User: The target is an AsnC family protein from Actinomycetes.

Target sequence: MALASPGPIRIAKGAAAESHNPNSHYPNSRYPNRSVRCHVVVQAYILIQTEVGKAASVAEAIAGIAGVVLAEDVTGPYDVIARVEANTVDELGKLVIAKIQDVPGITRTLTCTVVHV

Starting minibinder: SNHIKLFDTLRTKIKNVLTKIPVSDFKKVQREILKTIRKELRKAGISKKTTRRVLREARKILEKLKERGLDTAEDILKYVMLVILAELF

Here is the predicted structure of the unmutated complex.
Amino acid sequence: MALASPGPIRIAKGAAAESHNPNSHYPNSRYPNRSVRCHVVVQAYILIQTEVGKAASVAEAIAGIAGVVLAEDVTGPYDVIARVEANTVDELGKLVIAKIQDVPGITRTLTCTVVHV
Amino acid sequence: SNHIKLFDTLRTKIKNVLTKIPVSDFKKVQREILKTIRKELRKAGISKKTTRRVLREARKILEKLKERGLDTAEDILKYVMLVILAELF
Repeated sequence: MALASPGPIRIAKGAAAESHNPNSHYPNSRYPNRSVRCHVVVQAYILIQTEVGKAASVAEAIAGIAGVVLAEDVTGPYDVIARVEANTVDELGKLVIAKIQDVPGITRTLTCTVVHV
Repeated sequence: SNHIKLFDTLRTKIKNVLTKIPVSDFKKVQREILKTIRKELRKAGISKKTTRRVLREARKILEKLKERGLDTAEDILKYVMLVILAELF
């Protein structure tokens, strides 16, 4: 329906970022794993209003979608909060626009993207 | 859906600005990105109020990227599209 939400404060900040600095100099003995911590993951919190009595079923449905880290019903002016992650902005957009917003029982969403600037 | 089409159109057109204008001409890049957003939102029927909010937030993130030295084409596209997602969707 009308997805043009009025919330100007939607840019969430403060997602944890971890240093990966000291692991590049010792190829063998001091590096117990071979993975590099390259975090180009994009993240958002989705604030969701639902039809009366639908918060639990909406939270459960959203929690089952790939890319959703958590979805919980909450008190306050919104009924469900979800944290989502994706590898690219394109994937995040499709997750939010095409997957989450199609869940039955949702009446409004507000997307707060996480920025690391 | 119409929302996904708008999102994809904005991404494509903003990427096109970034291929045509070097990011070293940051003022021109910023001006053309904001003009592109305004034009596409108007074509999609987005209200003036919402359009002004999207443009304000896009300008803010672009200026912050420049201030922090994060003004590569890839970072500009990423963060502008994150603002668009947050403000429109």

Reply: All structures and binding effects here are computed predictions, not laboratory measurements.

User: The binder's K78, in helix 4, rests against the target's V89. Does K78→V weaken or strengthen the grip?

Reply: It weakens the predicted grip, so the starting design remains the baseline. V78 only grazes target V42 and V89, and new contacts elsewhere don't compensate. Valine is probably too short to replace the hydrocarbon stretch of lysine.

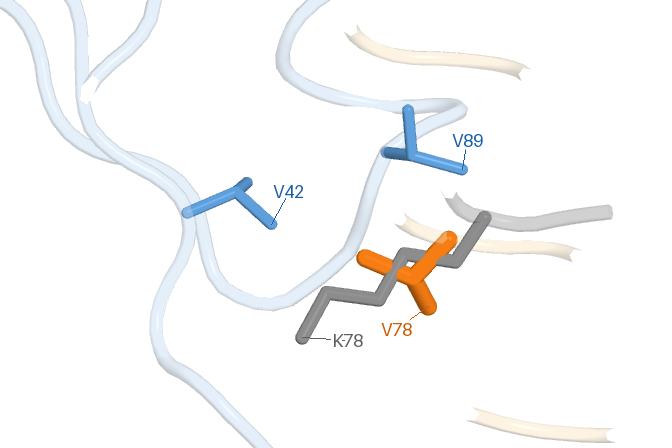
K78→V beside V42 and V89, with the old side chain gray, the new one orange and target residues blue. The close-ups each come from a single predicted structure, whose polar contacts are dashed; only those that persist from model to model count as bonds in the text.

User: In the same helix, Y79 lies against target V115 and V117, while L82 touches V89 and T113, with a backbone hydrogen bond to the latter. After Y79→N + L82→N, how well does it bind?

Reply: Probably far less well than before. The candidate cannot be placed reliably on the target. Small polar asparagines likely suit this valine-rich surface poorly, though neither swap can be blamed alone.

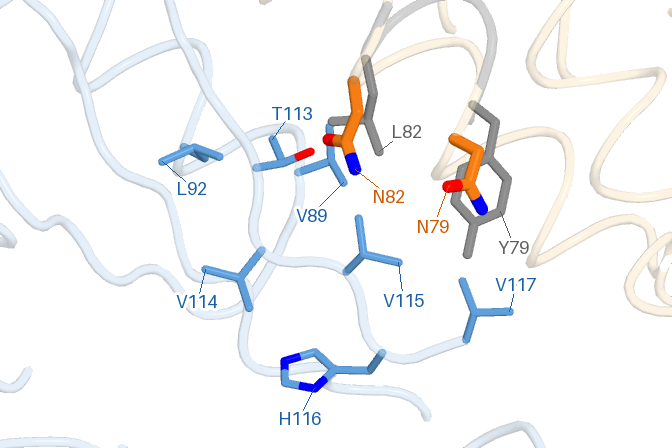
Y79→N + L82→N, with target V89, L92 and T113 through V117.

User: F7, in binder helix 1, covers target G93 and I97. Give a verdict on F7→A: tighter, looser or the same?

Reply: Much looser, by prediction, and no dependable binding arrangement emerges. Glycine has no side chain, so G93 probably leaves a hollow in the target helix that a ring can fill and alanine cannot.

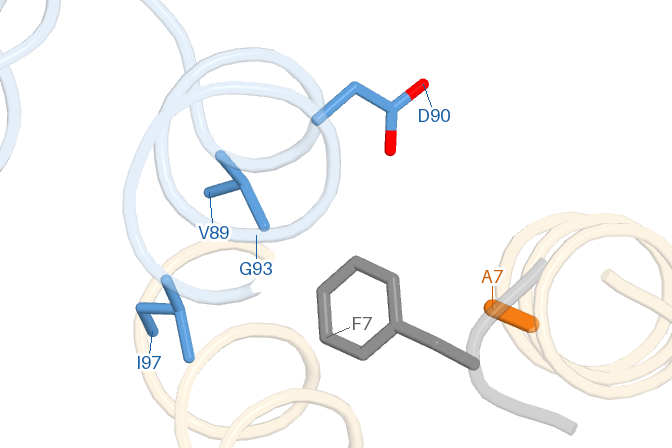
F7→A, with target V89, D90, G93 and I97.

User: K64, in binder helix 3, touches target V117 and sits near the like-charged K13. E87, in helix 4, brushes target S5 and G7. Which way does K64→N + E87→S shift affinity?

Reply: Downward; predicted affinity drops. Neither new residue keeps a steady contact, and the binder shifts, its L65 and L70 leaving target V117 and its Y79 leaving V115. A poorer hold on the target's tail may be the cause, but the swaps' effects can't be separated.

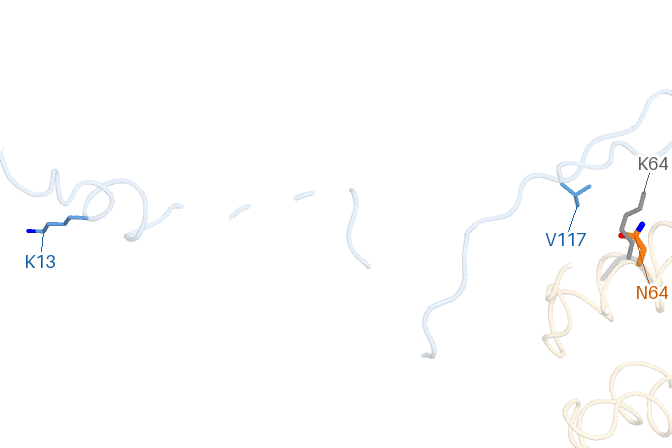
K64→N, with target K13 and V117.

User: Back at binder F7, over target G93 and I97, does F7→W weaken binding?

Reply: No, it is predicted to strengthen it greatly, and this candidate becomes the baseline. W7 keeps both contacts, reaches target V89 and D90, and hydrogen bonds to D90. The binder resettles: its I4 gains target A98 and its D8 forms a salt bridge with K94, although its R11 nears that same positive charge and its K78 leaves V89. The larger ring probably fills the hollow better while adding a hydrogen bond donor.

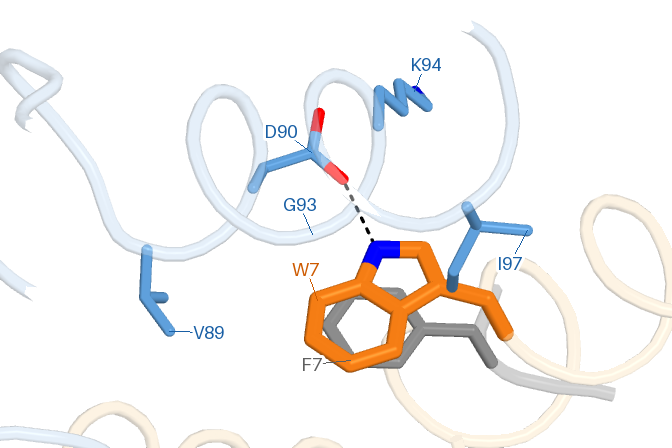
F7→W, with target V89, D90, G93, K94 and I97.

User: W7 now spans target V89, D90, G93 and I97, and the binder's loop residue L70 touches V117. In which direction does W7→F + L70→K push binding?

Reply: Downward, in the prediction. F7 reaches only G93 and I97, K70 merely skims target H116 and V117, and binder D8 loses its salt bridge. Giving up tryptophan likely contributes, given the previous result; the share due to K70 is unclear.

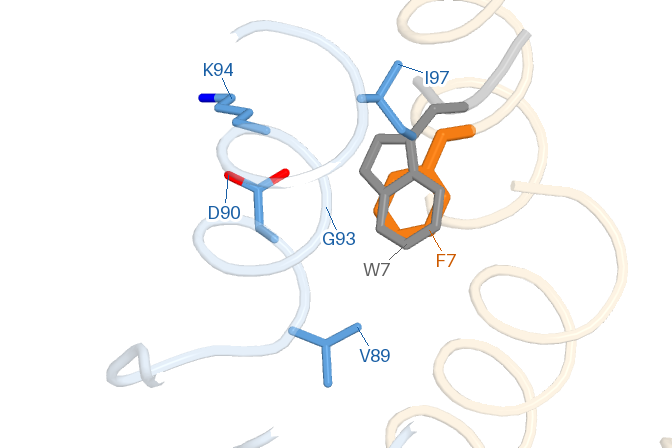
W7→F, with target V89, D90, G93, K94 and I97.

User: Binder L82 sits against target V89 and T113. Does L82→Y weaken or strengthen the grip?

Reply: It weakens the modelled grip. Y82 adds target V42 and L92 to those contacts, but binder L85 loses T113. The bulky ring may disturb its neighbor's fit, so touching more residues need not help.

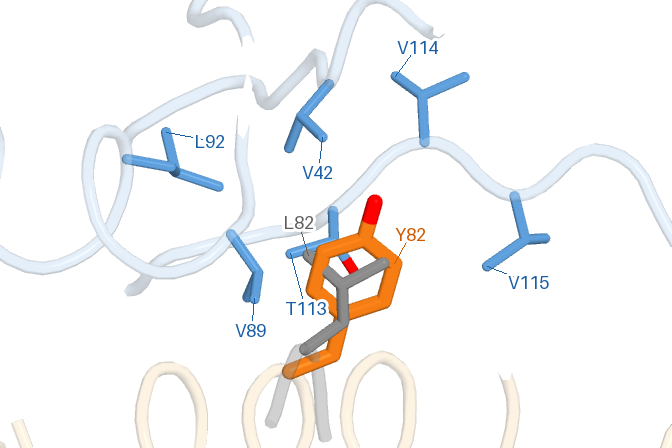
L82→Y, with target V42, V89, L92 and T113 through V115.

User: L85, in binder helix 4, nestles among target L92, G93, V96, I97, T111 and T113. How well does it bind after L85→R?

Reply: Far less well, the prediction suggests, with no trustworthy placement of the binder. Burying a long, charged side chain in this largely nonpolar pocket is probably too costly.

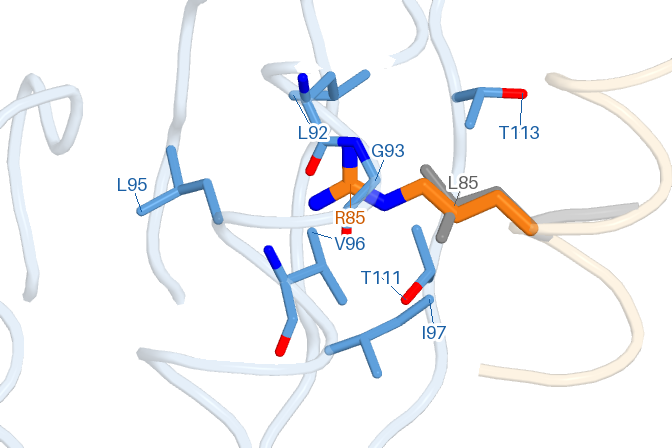
L85→R laid onto the baseline's pose, with target residues including L92, V96, I97 and T113.

User: K39, in binder helix 2, has no lasting contact with the target. Is binding tighter, looser or the same with K39→R?

Reply: About the same, as computed, so the baseline keeps K39. The binder shifts, but R39 finds no steady partner either, probably because it lies outside the interface.

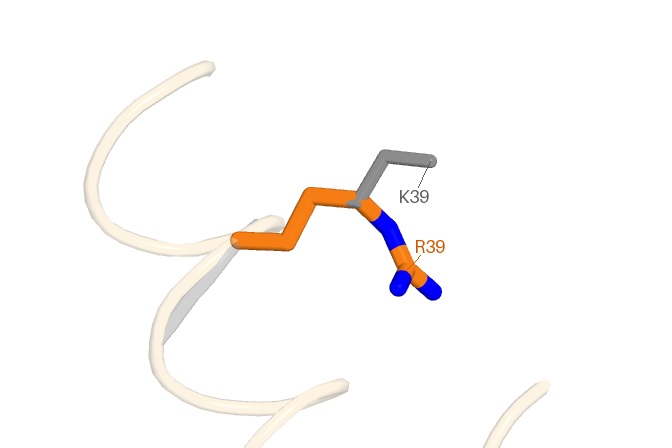
K39→R, with the old binder laid onto the new pose and no target residue near enough to draw.

User: F89, at the binder's end, leans on target I97 and makes a backbone hydrogen bond to Q101. Predict how F89→M shifts affinity.

Reply: Downward; affinity is expected to drop. M89 keeps both interactions, while binder L85 loses target T113. A flexible chain may brace this end less well than a rigid ring.

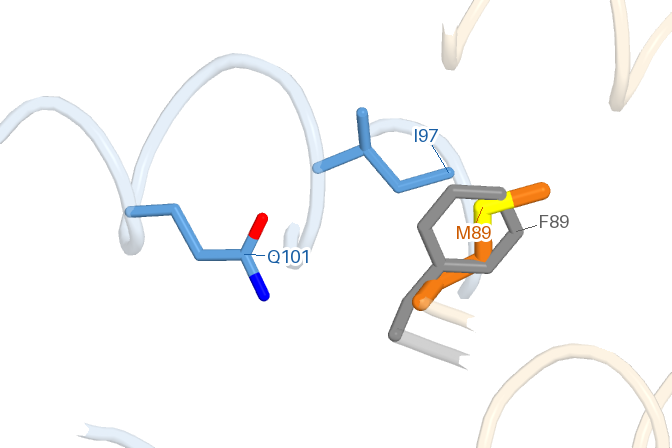
F89→M, with target I97 and Q101.

User: H3, in binder helix 1, grazes target I97 and Q101, and K64 rests on V117. Does H3→N + K64→R weaken binding?

Reply: No, predicted binding strengthens, and both swaps join the baseline. N3 just brushes I97, and R64 still rests on V117. These contacts don't explain the gain, and neither swap can take sole credit.

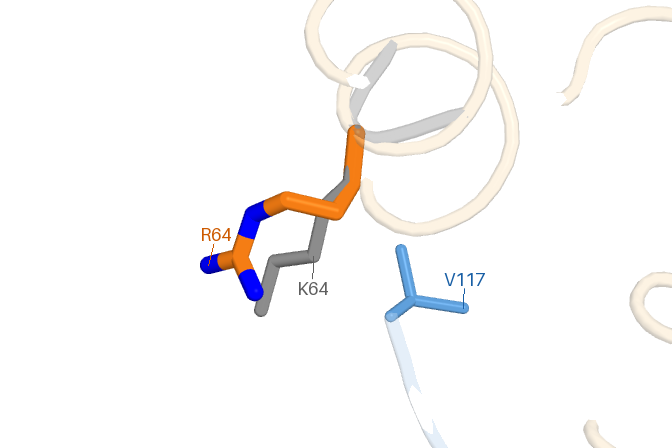
K64→R beside target V117, with the old binder laid onto the new pose.

User: In this baseline, binder E87 lies against target R10 and forms a salt bridge with it. Where does E87→D push binding?

Reply: Nowhere much; predicted binding stays put, and E87 remains. The shorter D87 has no steady contact, and binder L82 loses its backbone hydrogen bond to target T113. The salt bridge apparently contributes little.

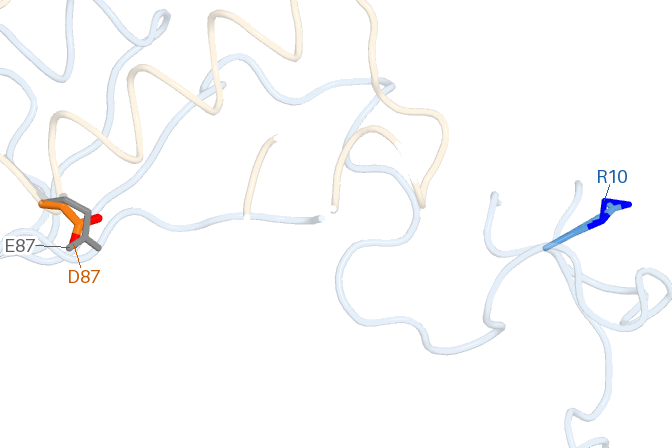
E87→D, with target R10.

User: M81, in binder helix 4, presses on target V89. Does M81→I weaken or strengthen the grip?

Reply: It sharply weakens the predicted grip. I81 still touches V89, now joined by binder K78, but target T113 loses both its hydrogen bond with L82 and its contact with L85. Isoleucine branches near the backbone and may seat the helix differently, though the contacts don't fully explain so large a drop.

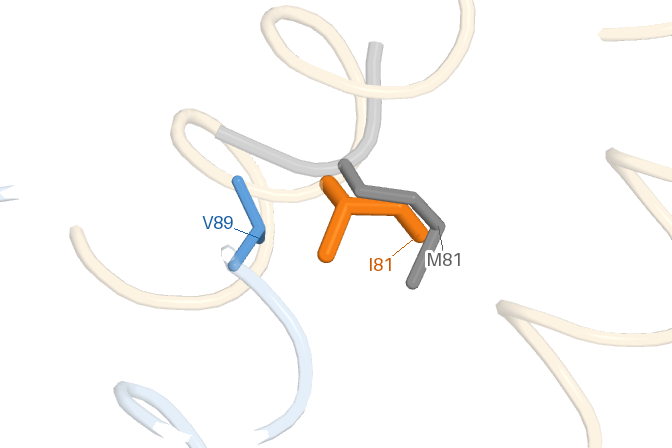
M81→I, with target V89.

User: Binder F89 still touches target I97 and bonds through the backbone to Q101. After F89→L, how well does it bind?

Reply: Less well than before, by prediction. L89 keeps both interactions, but the binder shifts, losing the L82 hydrogen bond and L85 contact with target T113. Since methionine also falls short, the ring's shape probably matters beyond its being nonpolar.

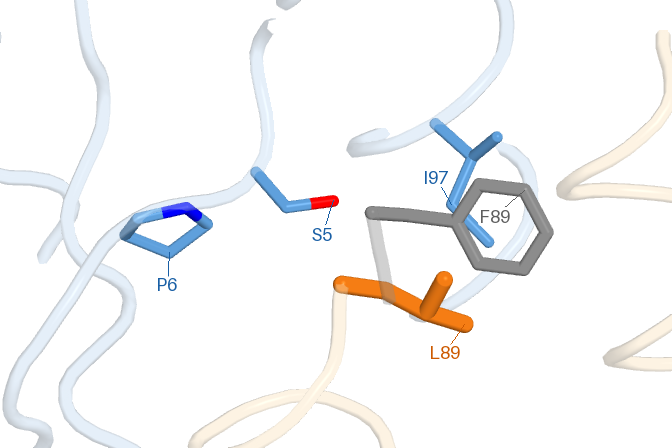
F89→L, with target S5, P6 and I97.

User: R11, in binder helix 1, lies against target D90 and forms a salt bridge with it, close to the positive K94. What is the verdict on R11→L: tighter, looser or the same?

Reply: Tighter, as modelled, making this the new baseline. L11 still touches D90, without the salt bridge. Relief from repulsion by K94 may outweigh the lost charge pair.

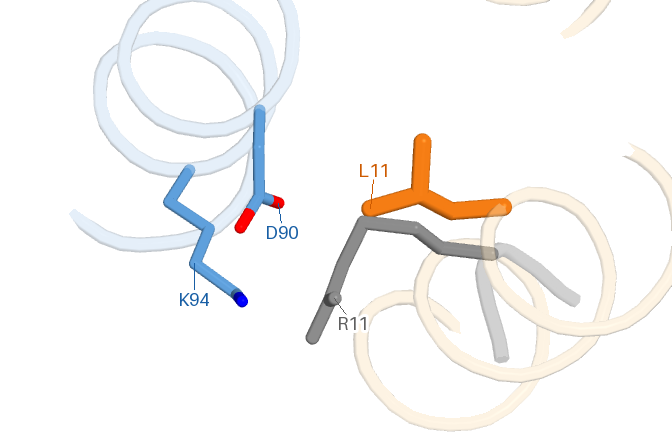
R11→L, with target D90 and K94.

User: N2, in binder helix 1, makes no consistent target contact. Which way does N2→R shift affinity?

Reply: Neither way; predicted affinity is about unchanged, and the baseline stands. R2 also lacks a steady partner, which likely explains the result. Binder K78 picks up target V40 to no evident benefit.

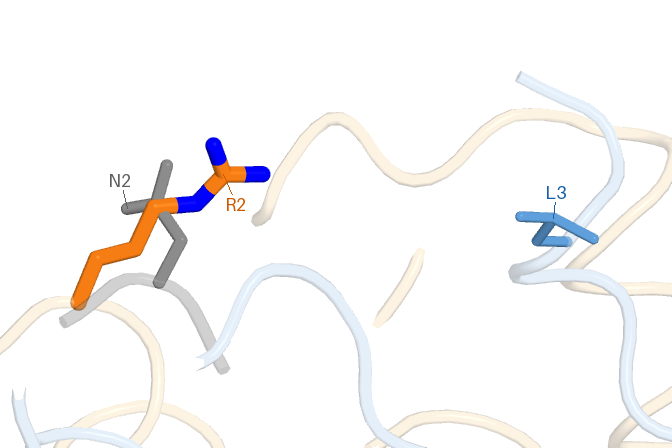
N2→R, with target L3.

User: Binder N3 lightly touches target I97. Does N3→S weaken binding?

Reply: No, computed binding looks unaffected, and N3 stays. S3 touches I97 just as lightly, so these small polar residues seem interchangeable here.

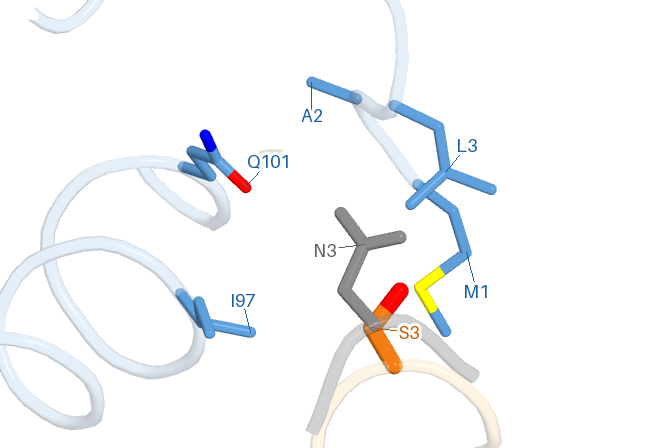
N3→S, with target M1, A2, L3, I97 and Q101.

User: Which design comes out best overall?

Reply: The one carrying H3→N + F7→W + R11→L + K64→R. It is predicted to bind far better than the start, with a confidently modelled interface.

Its sequence: SNNIKLWDTLLTKIKNVLTKIPVSDFKKVQREILKTIRKELRKAGISKKTTRRVLREARKILERLKERGLDTAEDILKYVMLVILAELF

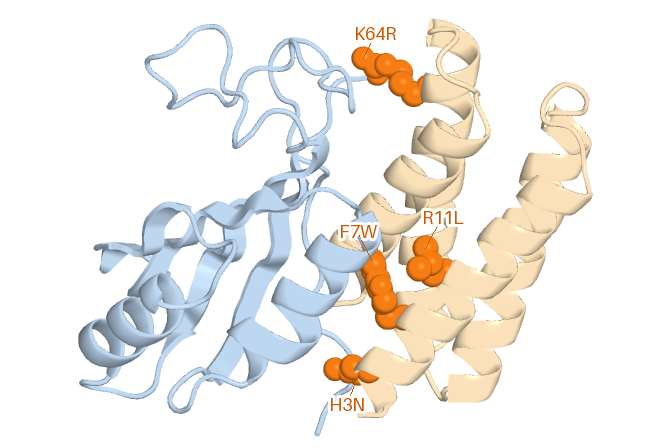
The final complex, with the target pale blue, the binder pale orange and side chains that differ from the start as orange spheres.

User: What does this target want from a binder?

Reply: The predictions favor well-fitted nonpolar cover over the target's helix from V89 to Q101, its strand at T111 and T113, and its tail at V115 and V117. The clearest gain is tryptophan at binder position 7, lying over G93 and hydrogen bonding to D90. Nearby, binder D8 pairs with target K94, and position 11 does better with leucine than with arginine.

Along helix 4 and the binder's end, they favor long K78, unbranched M81, leucines at 82 and 85, and aromatic F89. Binder R64, L65, R68 and Y79 cover the target's tail, though their individual contributions are unresolved. Positions 2, 3, 39 and 87 tolerate the single swaps tried.

They argue against a small residue at 7 or 78, a charge like arginine's at 85, and asparagines at 79 and 82 together. Even the largely nonpolar replacements at 81, 82 and 89 lower predicted binding, so a side chain here appears to need the right shape as well as the right chemistry.